The target was a bacterial DUF3806 domain-containing protein.

Target sequence: MGLFDFLKKPKMPESMEAAMASQAQDFIDAFSGRGAPIDASQLDYSRDSIALVDKVLQDFYVQQAPLPEDLHFLASAYVFECARRQYGGRYLRSEAPNSFVLVLGEPACRIGFCAMGKVASRAANGPDDNLLFFYDGIAQALERKVDVALT

Starting minibinder sequence: MRRKIKAIFLPFDTLEEAIEYARRFFYGPNYKEELKKLGISEEAYERNKKIYEKGQPILPFEGKYYLFLFL

The two are predicted to dock like this:
Amino acid sequence: MGLFDFLKKPKMPESMEAAMASQAQDFIDAFSGRGAPIDASQLDYSRDSIALVDKVLQDFYVQQAPLPEDLHFLASAYVFECARRQYGGRYLRSEAPNSFVLVLGEPACRIGFCAMGKVASRAANGPDDNLLFFYDGIAQALERKVDVALT
Amino acid sequence: MRRKIKAIFLPFDTLEEAIEYARRFFYGPNYKEELKKLGISEEAYERNKKIYEKGQPILPFEGKYYLFLFL
């Protein structure tokens, strides 16, 4: 197991949010290290910062390179926390391949945001699975007050 | 809460070079000299070897390839 065993081994329901936030910070911190090709200060949890994640995944797509498991978790945690910091919500465990879902919009509606599957599909399938369009689906679903799974 | 997980990113011009470096580093006999050059502990080496065995921690970015090692 990698550095993130605590996330893969859920300890307590109330700590899921803390664990995901810690993973997102680990994503940022990794890119503050020696030789990093990305400016970690631009990873500020904003919507626009998700474009950096999207760009990283585009290069995996272009090169048909496998997305390493630990990077998959870290990038997904970052995208999850961008959404949770903007819209709130609570995490639920789900079955693979999504593994975790951010549930938001309650009590008016129930929107499931499934970042792990989308991050994987962005790297594998390319720009039709653009992360910003995926993220923007939250605001659209909230405006319409619909129950939906964003995948 | 100031636990930081930093990485080292080693740049290569080709994927083949990155893979060959990783093979020598994780499976070759002379890794300890490289640990000293990189400034990483034997404990960090073992963690990254396990990560490498599960998949190649290589980040393609803007025409280069970065082997990343967690400290």

Every structure and binding outcome described here was computed, and none was measured.

## Candidate 1: Y66V

Binder Tyr66, on strand 3, lay against target Pro37. Y66V sent predicted binding far below that of the parent sequence, the best design so far. No reliable complex emerged. The short, branched valine probably could not cover the proline as an aromatic ring can.

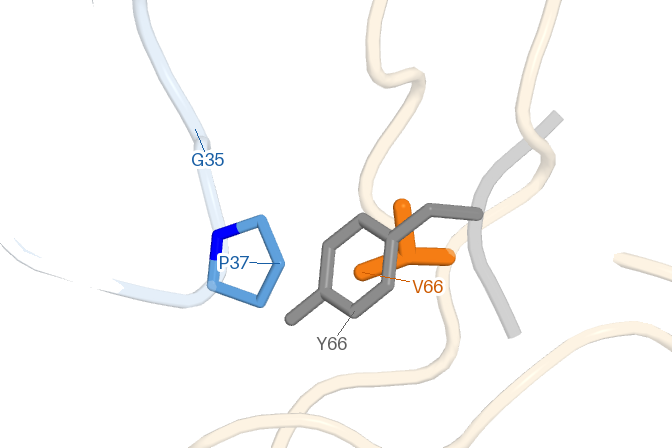
Y66V near target Gly35 and Pro37, with the old side chain gray, the new one orange and target residues blue. Here and below, any dashes link polar atoms that lie close in one sampled model; only those that persist from model to model count as bonds in the text.

## Candidate 2: L59W

Binder Leu59, on strand 2, nestled against target Phe31 and Phe60. With L59W, the binder ended up binding worse in the prediction. Its placement was uncertain, but tryptophan may have been too bulky for this hydrophobic site.

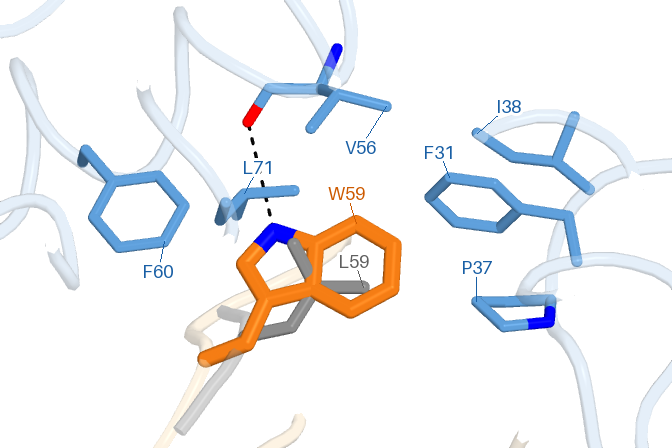
L59W among target Phe31, Val56, Phe60 and Leu71.

## Candidate 3: L59S+E62Y

These swaps changed binder Leu59 and the loop residue Glu62, which formed a salt bridge with target Lys55 and a backbone hydrogen bond to Asp59. The binder bearing both was predicted to stick less well than the parent sequence. It found no dependable position, and either the lost hydrophobic side chain or the lost charge could have contributed.

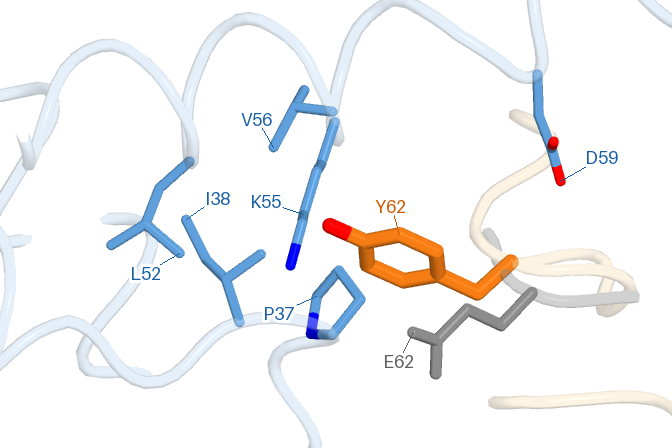
E62Y near target Pro37, Lys55 and Asp59.

## Candidate 4: A7K+F61N

Binder Ala7, on strand 1, made backbone hydrogen bonds with target Ala30 and Arg34. Binder Phe61, on strand 2, contacted target Pro37, Ile38, Lys55 and Val56. Predicted affinity decreased sharply for A7K+F61N, and the modelled complex was unreliable. Asparagine likely suited that largely nonpolar patch poorly, though lysine may also have crowded the backbone pairing.

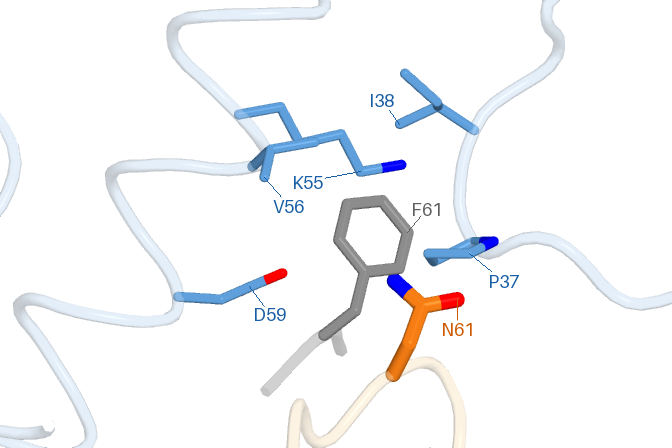
F61N beside target Pro37, Ile38, Lys55 and Val56.

## Candidate 5: K6E+F9W

Binder Lys6, in a loop, only grazed target Asp29, Ala30 and Ser32. Binder Phe9, on strand 1, rested against target Ala30, Phe31 and Gly35 through Pro37, pairing its backbone with Arg34. With K6E+F9W, the binder was predicted to bind far more tightly, and it became the parent sequence.

Trp9 kept those contacts, reached target Gly33 and hydrogen-bonded to the Ala30 backbone, while Glu6 had no lasting partner. Binder Ile5 lost its contact with target Phe4 and its backbone bond with Ala30. Tryptophan's larger ring and NH donor offer a plausible explanation for the gain, but neither swap was tested alone.

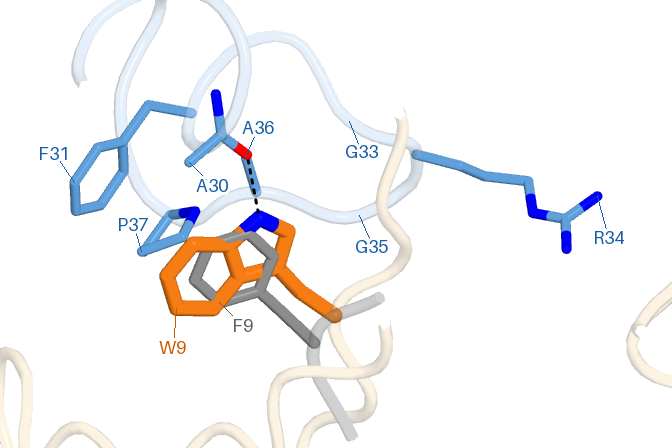
F9W beside target Ala30, Phe31 and Gly33 through Pro37.

## Candidate 6: R2T+E62L

Binder Arg2, in a loop, touched target Ser22 and Gln25 and formed salt bridges with Asp26 and Asp29, while binder Glu62 paired with target Lys55. R2T+E62L left predicted binding flat, and the parent sequence stayed.

The binder shifted, with Thr2 disengaged and Leu62 meeting target Pro37 while keeping its backbone bond to Asp59. The salt bridges may have contributed little, or new packing may have offset their loss.

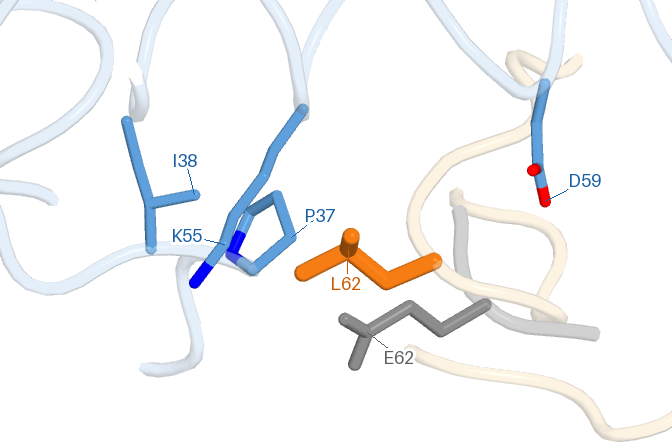
E62L near target Pro37, Ile38, Lys55 and Asp59.

## Candidate 7: F61Y+Y66F

Binder Phe61 and Tyr66 both touched target Pro37, with Phe61 also covering target Ile38, Lys55 and Val56. With F61Y+Y66F, the binder ended up with worse predicted binding. Both rings kept their partners, so the contacts did not explain the decline. Adding one hydroxyl, removing the other or both could have been responsible.

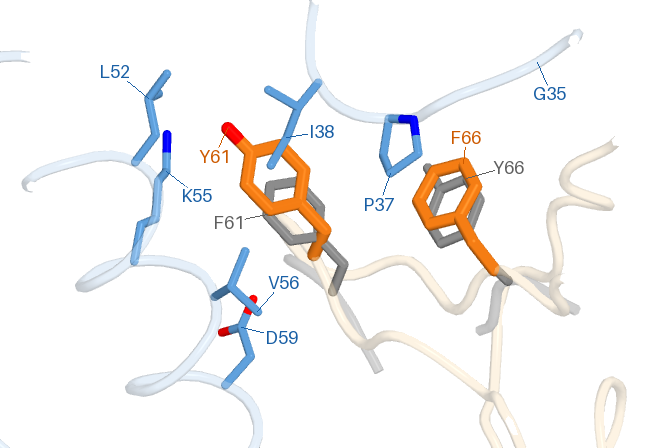
F61Y+Y66F around target Pro37, Ile38, Lys55 and Val56.

## Candidate 8: F68M

Binder Phe68, on strand 3, touched target Ala30 in this parent sequence. The binder bearing F68M was expected to stick about equally well, and the swap was not kept. Methionine only brushed Ala30, suggesting that the ring's contact there was worth little.

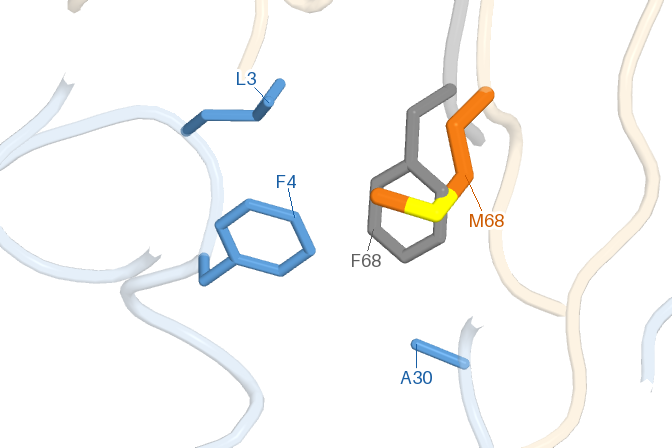
F68M near target Leu3, Phe4 and Ala30.

## Candidate 9: R2N+L59K

Binder Arg2 paired with target Asp26 and Asp29, and binder Leu59 sat against target Phe31 and Phe60. Computed affinity for R2N+L59K decreased greatly relative to the parent sequence. No trustworthy arrangement emerged. Placing a charge against two phenylalanines was a likely cost, although this pair alone could not separate the swaps.

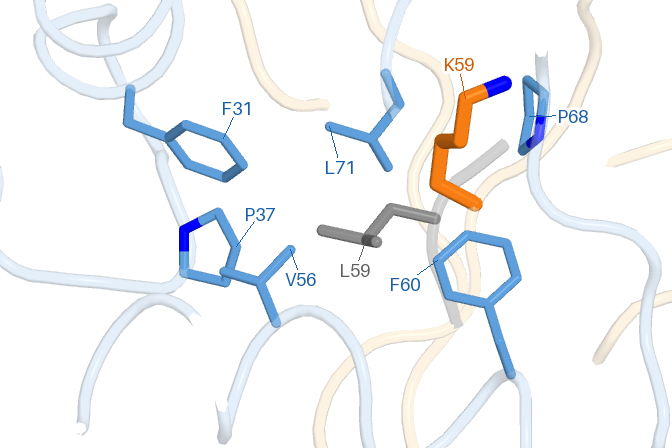
L59K laid onto the earlier design's pose, near target Phe31, Val56, Phe60 and Leu71.

## Candidate 10: L59F

This swap put a ring in place of binder Leu59, next to target Phe31 and Phe60. With L59F, the binder was predicted to bind more loosely. Phe59 kept both partners and added target Val56 and Leu71, so lost contacts were not the explanation. Together with L59W, this suggested that leucine's size and shape fitted better than an aromatic ring.

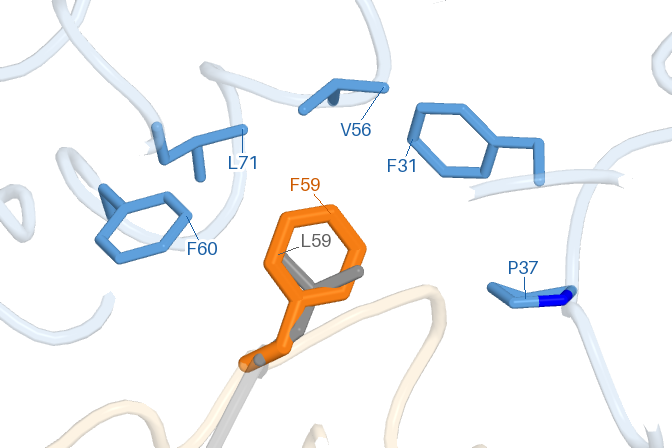
L59F among target Phe31, Val56, Phe60 and Leu71.

## Candidate 11: L38K+Y66G

Binder Leu38, on helix 2, made a backbone hydrogen bond to target Arg34, and binder Tyr66 covered target Pro37. L38K+Y66G took predicted binding far down, leaving no credible complex. Losing the ring probably hurt, as with Y66V, and lysine might also have repelled Arg34.

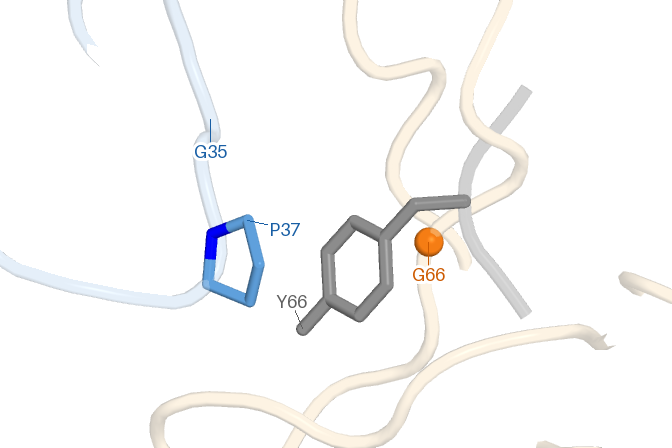
Y66G near target Gly35 and Pro37.

## Candidate 12: W9F+P60F

Binder Trp9 hydrogen-bonded to the target's Ala30 backbone, and binder Pro60, on strand 2, lay against target Asp59 and Phe60. With W9F+P60F, the binder ended up binding far worse in the prediction.

Phe9 lacked the bond to Ala30, and the new binder Phe60 traded proline's packing for backbone hydrogen bonds to target Lys55 and Asp59. The binder moved, and its Glu62 and Tyr65 lost their bonds to target Asp59 and Gln63, respectively. Either swap could have driven the loss.

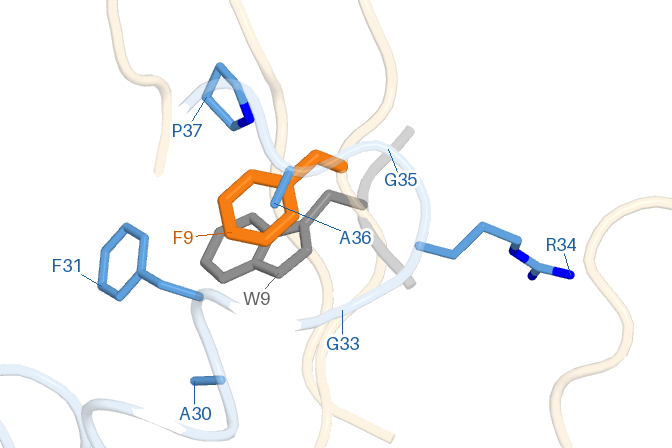
W9F beside target Ala30, Phe31, Arg34 and Pro37.

## Candidate 13: R2N

Binder Arg2, the partner of target Asp26 and Asp29, was swapped alone. The binder bearing R2N was predicted to stick about as well as the parent sequence, which was retained. Asn2 made no stable contact, and the binder shifted, bringing its Ile51 and Phe68 against target Phe6. This tolerance pointed to L59K as the main liability in candidate 9.

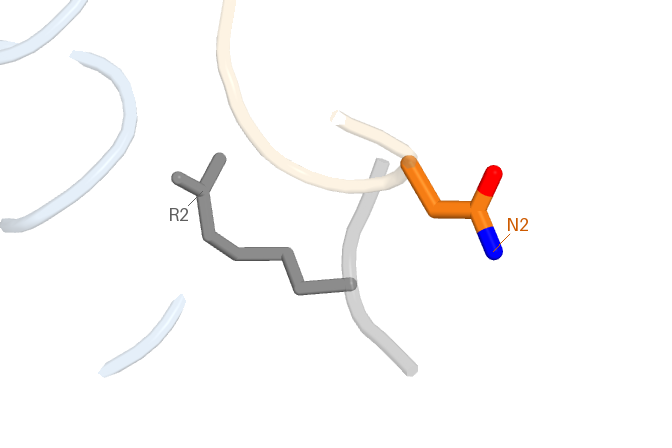
R2N with the old binder laid onto the new pose and no target residue close enough to draw.

## Candidate 14: I5L

Binder Ile5, in the loop before strand 1, touched target Asp26. Predicted affinity increased with I5L, and the swap joined the parent sequence.

Leu5 kept that contact and restored the backbone hydrogen bond with target Ala30. Binder Phe68 reached target Pro68, although binder Ala7 lost its bond with target Arg34. Moving the side chain's branch away from the backbone may have eased the pairing with Ala30.

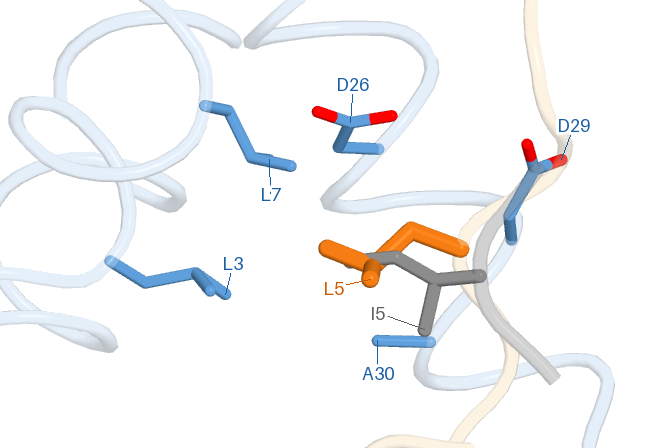
I5L near target Asp26, Asp29 and Ala30.

## Candidate 15: I51M

Binder Ile51, on helix 3, made only glancing contact with target Leu3 and Asp70. With I51M, the binder was expected to bind much like the parent sequence, and the swap was dropped. Met51 found no consistent partner, as might be expected at the interface's edge. Binder Leu5 lost its backbone bond with target Ala30 while binder Ala7 regained its own with target Arg34, perhaps an even trade.

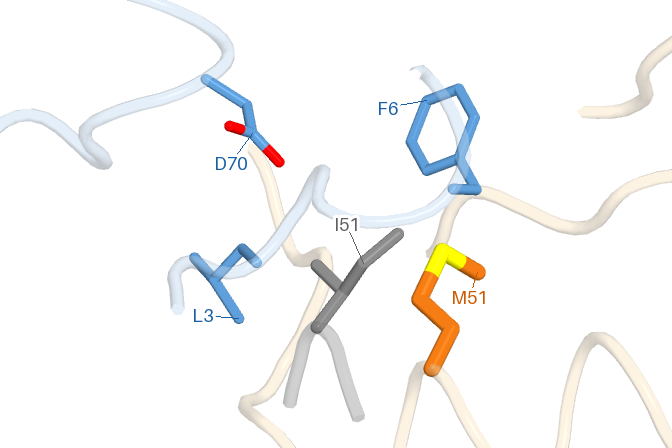
I51M near target Leu3, Phe6 and Asp70.

## Candidate 16: F68Y

Binder Phe68 now rested on target Pro68. F68Y moved predicted binding up against the parent sequence and was kept. Tyr68 lay against target Asp70 and hydrogen-bonded to it. The hydroxyl probably supplied a polar interaction that neither phenylalanine nor methionine could offer.

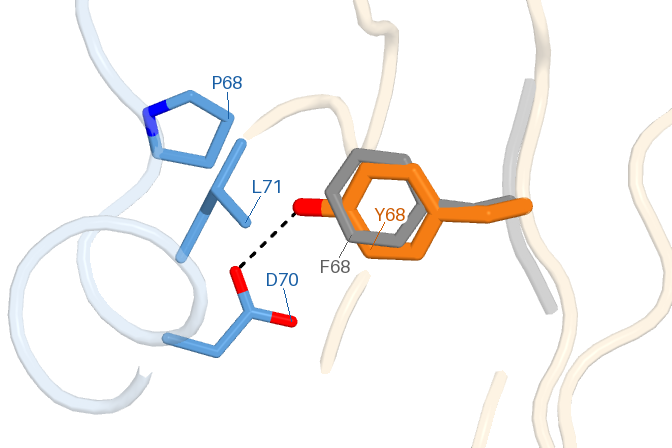
F68Y beside target Pro68, Asp70 and Leu71.

## The final design and what the target favors

Candidate 16 was the best overall. It carried I5L+K6E+F9W+F68Y and was predicted to bind far better than the start, with a confidently modelled interface.

Final sequence: MRRKLEAIWLPFDTLEEAIEYARRFFYGPNYKEELKKLGISEEAYERNKKIYEKGQPILPFEGKYYLYLFL

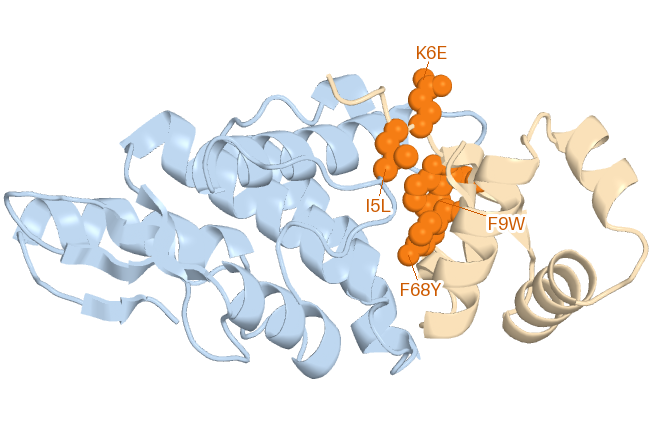
The whole final complex, with the target pale blue, the binder pale orange and side chains that differ from the start as orange spheres.

The predictions favor a closely fitted hydrophobic center: binder Leu59 against target Phe31, Val56 and Phe60, with binder Phe61 and Tyr66 around target Pro37. They also favor aromatic side chains that donate hydrogen bonds, namely Tyr68 to target Asp70 and probably Trp9, which arrived together with Glu6, to the target's Ala30 backbone. Leucine is preferred over isoleucine at binder position 5, where the backbone pairs with that same alanine.

Binder positions 2, 51 and 62 tolerated the swaps tried, so their salt bridges or edge contacts appear less important. The predictions argue directly against aromatic rings at position 59 and valine at 66. On the less certain evidence of paired swaps, they also argue against serine or lysine at 59, asparagine or tyrosine at 61, glycine at 66 and phenylalanine in place of Pro60.